The target was the phosphocarrier protein HPr from Eubacteriales, a component of the bacterial sugar phosphotransferase system. Its site combined a helical surface rich in methionine with a neighbouring strand and polar loop residues.

Target sequence: MTTRKVIAADIESRYEAPGAELVRIACQFQSRIMLKSGDMHINAKSIMGMMAFRPSKGMEIEITAEGDDEEEAVIGIEAFLKNDQVR

Starting antibody Fv: VH: QVQLQQSGPRLVRPSQTLSLTCAISGDSISSTPRLWSWIRQSPSRGLEWLGRTFYYYPWYNDYAVSVKSRITVNPDTSRNQFTLQLNSVTPEDTALYYCAREEFGTNLNGTYLAYWGQGTLVTVSS VL: QSALTQPASVSGSPGQSITISCTGTSSFDIGYNAVSWYQQHPDKAPKVLLYENSKRPSGVSSRFSGSKSGNTASLTISGLQAEDQADYHCSSFDDDDLIVFGGGTKLTVL

All structures and binding effects described here were computed, not measured. Numbering is sequential along each chain. Binder residues are marked heavy or light, and all others belong to the target.

Heavy tyrosine 56 to glycine came first, and of the two designs, the starting baseline was the better predicted binder. The tyrosine, in CDR-H2, had lain against target Gly19, Ala20, Ile47, Met50 and Met51, whereas glycine only grazed part of that patch. New contacts elsewhere, with Asp39 and Ser46, apparently could not make up for the missing ring.

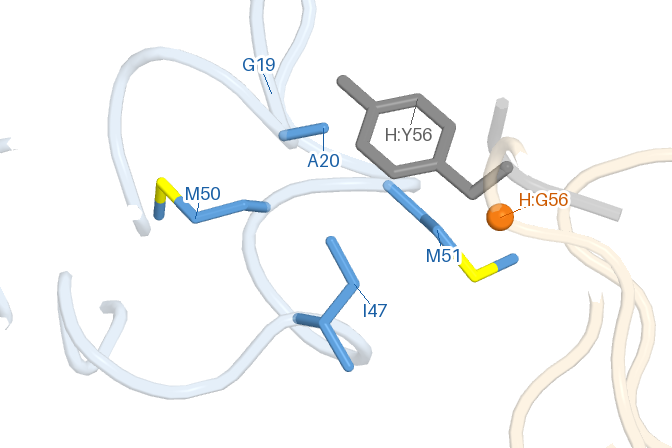
Heavy tyrosine 56 to glycine (old side chain gray, new residue orange), with target Gly19, Ala20, Ile47, Met50 and Met51 in blue. Dashes in these pictures mark polar contacts in a single prediction; only those that persist from model to model count as bonds in the text.

For the variant combining heavy proline 33 to histidine, arginine 34 to valine and tyrosine 60 to isoleucine, predicted binding deteriorated. In CDR-H1, the histidine traded proline's contact with target Met51 for packing and a hydrogen bond with Arg54, and heavy Thr32 also lost Met51. The isoleucine still met Ile47. The polar gain may have been worth less than the nonpolar packing surrendered.

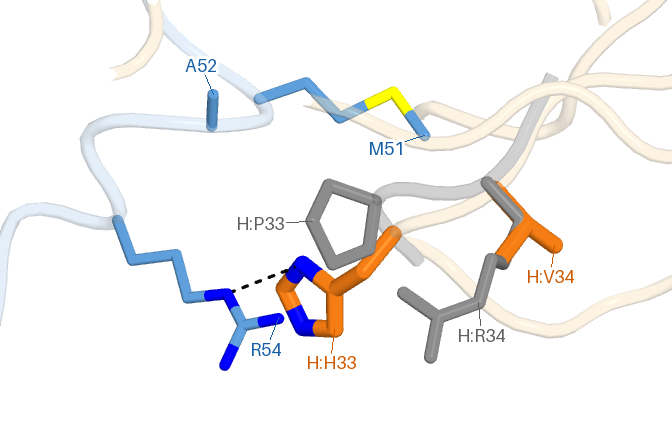
Heavy proline 33 to histidine and arginine 34 to valine, near target Met51, Ala52 and Arg54.

Together, heavy proline 33 to aspartate, arginine 34 to isoleucine and arginine 52 to serine reduced modelled binding. The aspartate formed a salt bridge with target Arg54, but serine lost the arginine's contact with Met48. The binder shifted, giving up packing on Met50 and Met51, so an attractive charge pair came with poorer coverage of the methionines.

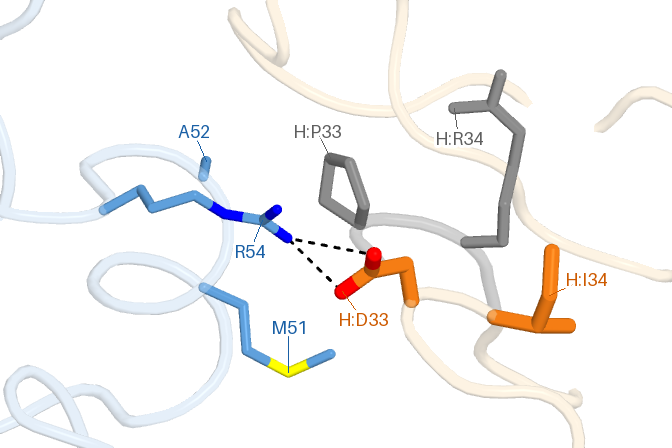
Heavy proline 33 to aspartate and arginine 34 to isoleucine, near target Met51, Ala52 and Arg54.

The computed effect of heavy threonine 32 to serine, tyrosine 56 to arginine and tyrosine 60 to phenylalanine was strongly negative. The original residues had covered the helical surface around target Ile47 and Met51. The variant could not be placed reliably, and by itself did not reveal which replacement was responsible.

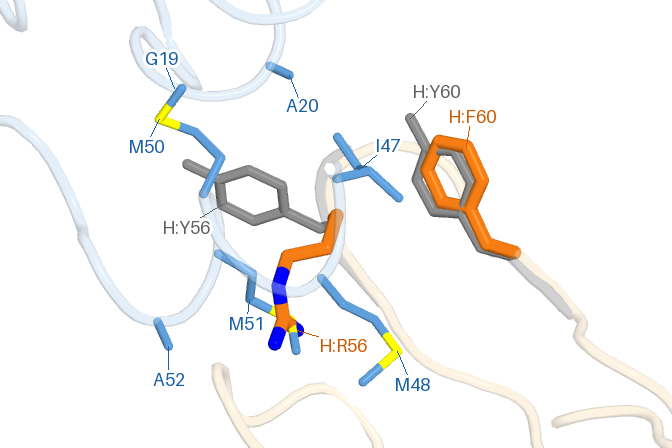
Heavy tyrosine 56 to arginine and tyrosine 60 to phenylalanine, laid onto the baseline pose near target Ala20, Ile47 and Met51.

On its own, heavy tyrosine 56 to arginine sharply decreased predicted affinity. Again no dependable pose emerged, so this replacement could have sufficed for the preceding result. Arginine probably suited the largely nonpolar patch poorly because it put a flexible, charged side chain where a flat ring had rested.

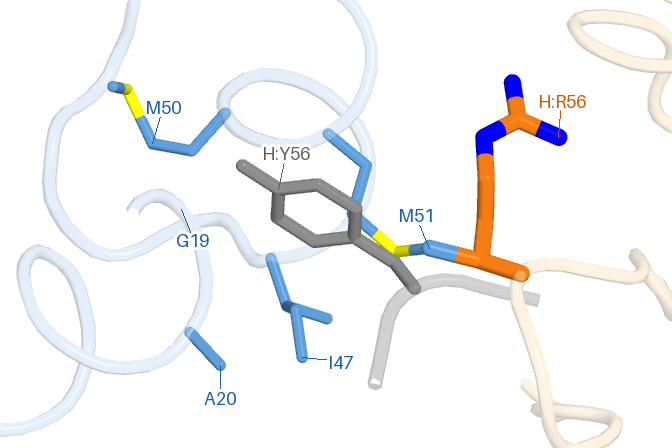
Heavy tyrosine 56 to arginine, with target Gly19, Ala20, Ile47, Met50 and Met51.

Between the baseline and a variant with heavy threonine 32 to leucine, leucine 35 to tryptophan and tyrosine 57 to threonine, the baseline was expected to bind better. Tryptophan kept the contacts with target Met48 and Met51, but the new leucine scarcely reached Met51, and threonine lost most of the tyrosine's packing on Glu16 and Ala17. Despite gains elsewhere, heavy Pro33 and Tyr56 also lost contacts, suggesting a poorer fit across the helices.

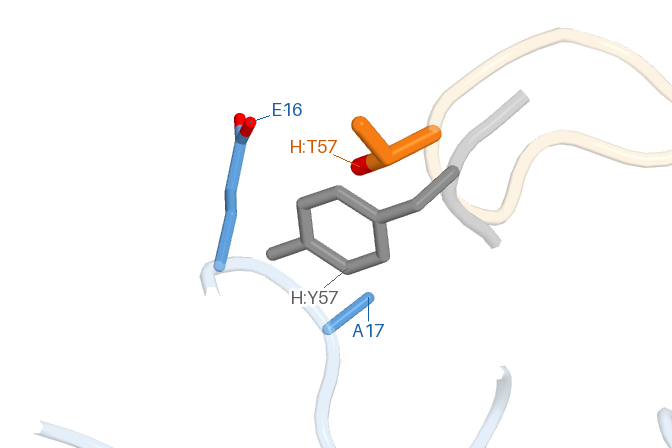
Heavy tyrosine 57 to threonine, beside target Glu16 and Ala17.

For heavy tyrosine 56 to valine, modelled binding deteriorated greatly. No trustworthy arrangement replaced the tyrosine's broad contact. Hydrophobicity alone therefore seemed insufficient, and the ring's reach and shape probably mattered. The contacts did not explain why the drop was larger than with glycine.

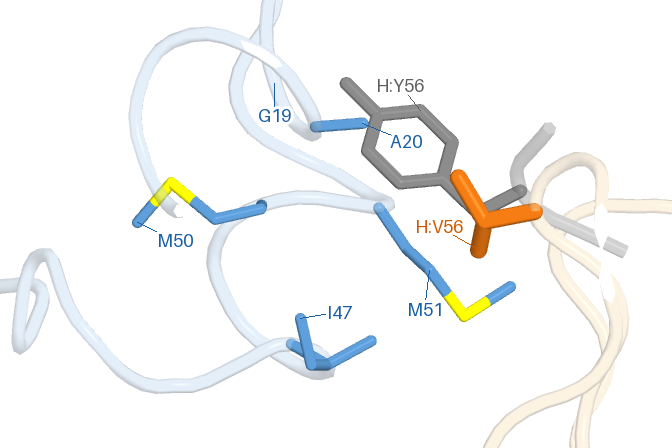
Heavy tyrosine 56 to valine, with target Gly19, Ala20, Ile47, Met50 and Met51.

In this binder, heavy leucine 35 to lysine, tyrosine 60 to arginine and phenylalanine 104 to methionine severely reduced predicted binding. The leucine and the CDR-H3 phenylalanine had both pressed against target Met48 and Met51, and the tyrosine against Ile47. The variant's pose was uncertain, but adding charge beside the methionines while removing an aromatic partner was a plausible cause.

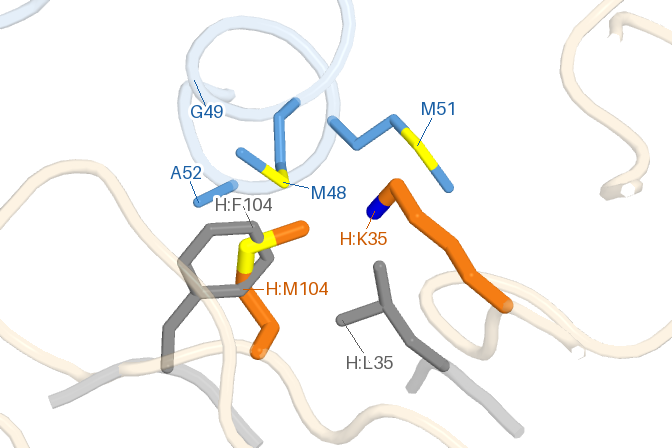
Heavy phenylalanine 104 to methionine and leucine 35 to lysine, with target Met48, Gly49, Met51 and Ala52.

The effect of heavy threonine 32 to serine, tyrosine 60 to arginine and alanine 114 to aspartate on computed binding was positive. Serine exchanged packing on target Met51 for a backbone hydrogen bond with Arg54. Arginine preserved the Ile47 contact, presumably through its hydrocarbon stem, while position 114 made no lasting contact before or after. Elsewhere, heavy Asn107 reached Asp39 and light Asp97 hydrogen-bonded to Ser46, although heavy Tyr56 lost Met50. The added polar contacts may have helped, but no single replacement could be credited. All three entered the baseline.

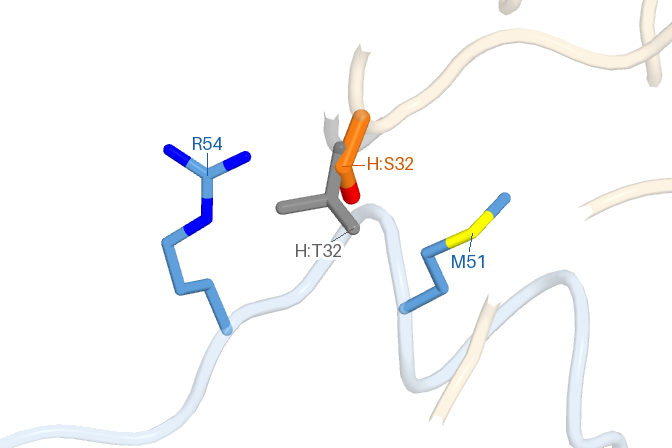
Heavy threonine 32 to serine, near target Met51 and Arg54.

When heavy leucine 35 to alanine, light alanine 34 to glycine and light aspartate 97 to glutamine were compared with this new baseline, the baseline was the better predicted binder. Heavy Ala35 kept target Met48 but lost Met51, and light position 34 remained without steady contact. In CDR-L3, glutamine lay against Met48 and Gly49 but lacked aspartate's hydrogen bond to Ser46. Heavy Leu108 also left Met40 and Ile42. These losses apparently outweighed gains that included a salt bridge from light Asp95 to target Arg32.

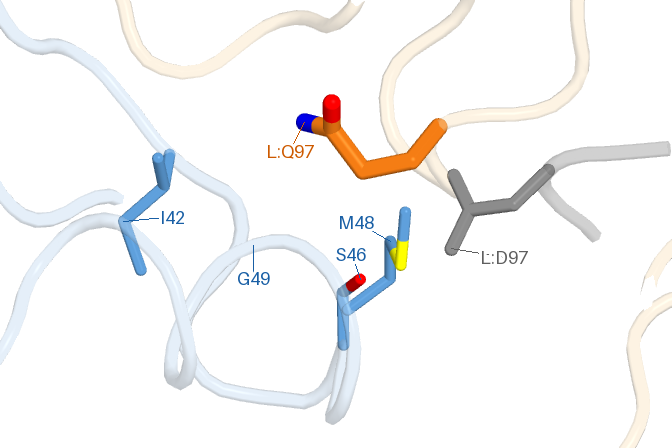
Light aspartate 97 to glutamine, with target Ile42, Ser46, Met48 and Gly49.

For the variant with heavy tyrosine 57 to tryptophan, heavy arginine 60 to glutamine and light aspartate 97 to phenylalanine, binding was expected to deteriorate markedly. The replaced residues had engaged target Glu16, Ala17, Ser46, Ile47 and Met48. Phenylalanine's side chain could not supply the Ser46 hydrogen bond, and the larger rings may have crowded the interface, though there was no reliable pose to confirm this.

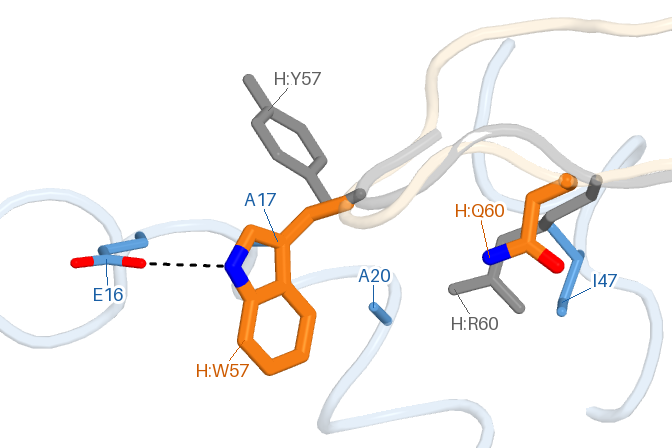
Heavy tyrosine 57 to tryptophan and arginine 60 to glutamine, with target Glu16, Ala17, Ala20 and Ile47.

Heavy arginine 34 to isoleucine, made alone, boosted modelled binding and joined the baseline. Both side chains merely brushed target Met51, while heavy Phe104 exchanged its Met51 contact for Gly49. These small differences did not explain the gain. The same replacement had earlier belonged to a losing trio, a reminder that a group's result need not hold for each member.

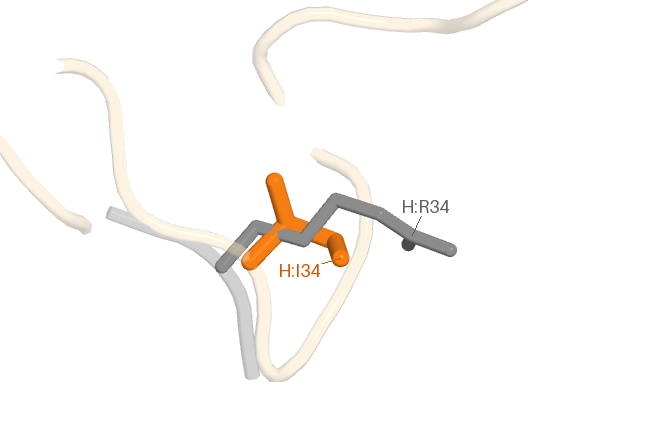
Heavy arginine 34 to isoleucine, with no target residue near enough to be drawn.

The predicted effect of heavy leucine 35 to isoleucine, arginine 52 to isoleucine and arginine 60 to leucine was strongly negative. The leucine had touched target Met48 and Met51, and the arginines Met48 and Ile47, respectively. The variant found no convincing placement. Shorter or differently branched side chains may have failed to reproduce that fit despite being nonpolar.

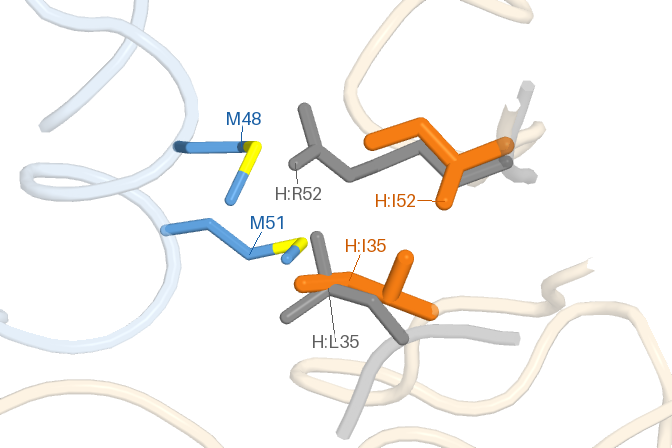
Heavy leucine 35 to isoleucine and arginine 52 to isoleucine, beside target Met48 and Met51.

Within the binder, heavy isoleucine 34 to arginine, leucine 35 to alanine and threonine 106 to asparagine increased computed affinity. The restored arginine still only skimmed target Met51, and alanine retained just Met48. In CDR-H3, where threonine had hardly reached Met40, asparagine packed against Asp39 and formed a backbone-to-backbone hydrogen bond with His41. Heavy Tyr56 gained Ala17 and Met50 but lost a hydrogen bond to Ala20, heavy Phe104 returned from Gly49 to Met51, and heavy Asn107 left Asp39. Closer pairing with the target strand was a plausible benefit, although no variant isolated the asparagine. All three replacements were carried forward.

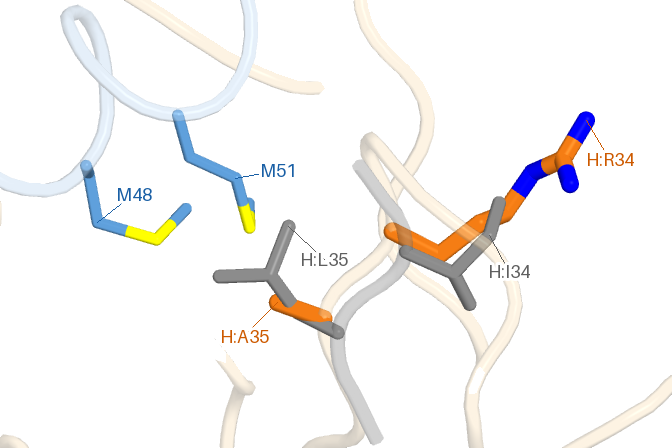
Heavy leucine 35 to alanine and isoleucine 34 to arginine, near target Met48 and Met51.

Of that baseline and a variant carrying heavy tyrosine 56 to alanine, leucine 108 to glutamine and asparagine 109 to lysine, the baseline was by far the better predicted binder. Alanine kept only faint contact with target Ile47 and Met51, losing the ring's packing and a hydrogen bond to the Gly19 backbone. The leucine had nestled among Met40, Ile42, Ala52 and Phe53 and bonded to the His41 backbone, while the asparagine had bonded to the Asn43 backbone. Neither successor held a steady contact, and the binder shifted, probably because its helical and strand footholds were weakened together.

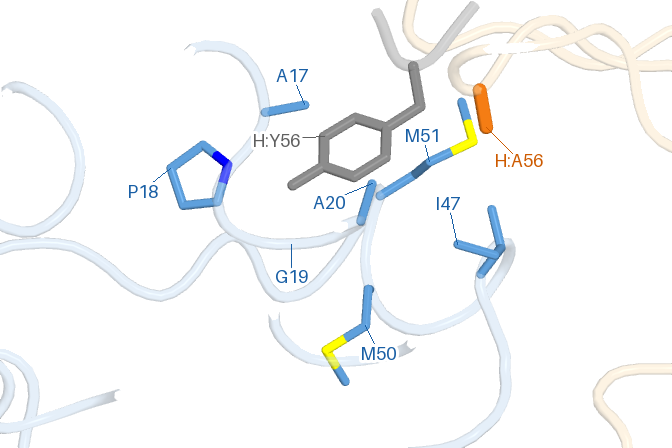
Heavy tyrosine 56 to alanine, with target residues including Gly19, Ala20, Ile47, Met50 and Met51.

The best design overall carried heavy threonine 32 to serine, leucine 35 to alanine, tyrosine 60 to arginine, threonine 106 to asparagine and alanine 114 to aspartate, with the light chain unchanged. It had a confidently modelled interface and was predicted to bind far better than the start.

Final sequence: VH: QVQLQQSGPRLVRPSQTLSLTCAISGDSISSSPRAWSWIRQSPSRGLEWLGRTFYYYPWRNDYAVSVKSRITVNPDTSRNQFTLQLNSVTPEDTALYYCAREEFGNNLNGTYLDYWGQGTLVTVSS VL: QSALTQPASVSGSPGQSITISCTGTSSFDIGYNAVSWYQQHPDKAPKVLLYENSKRPSGVSSRFSGSKSGNTASLTISGLQAEDQADYHCSSFDDDDLIVFGGGTKLTVL

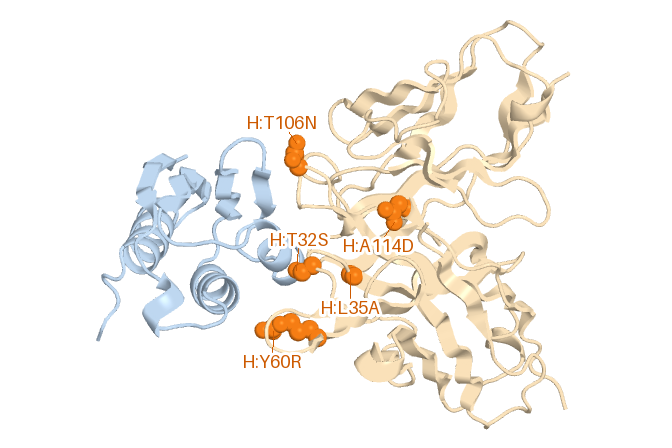
The final complex, with the target pale blue, the binder pale orange and side chains differing from the start as orange spheres.

For this target, the predictions favored an aromatic core over the helices. Heavy Tyr56 had the clearest support, while heavy Phe54 and Phe104 covered target Met48 and Met51. Long side chains at heavy 52 and 60 reached Met48 and Ile47, with arginine serving at both, and heavy 35 could be as small as alanine in suitable company. Along the strand, the favored design paired the backbone of heavy Asn106 and Leu108 with target His41 and kept a nonpolar side chain at 108. At the rim, it used small hydrogen-bonding residues, heavy Ser32 for Arg54 and light Asp97 for Ser46. The predictions argued against shrinking or charging heavy 56 and, less firmly because the replacements were grouped, against dropping the Ser46 bond, adding hydrophobic residues regardless of shape, or trading methionine packing for a peripheral salt bridge.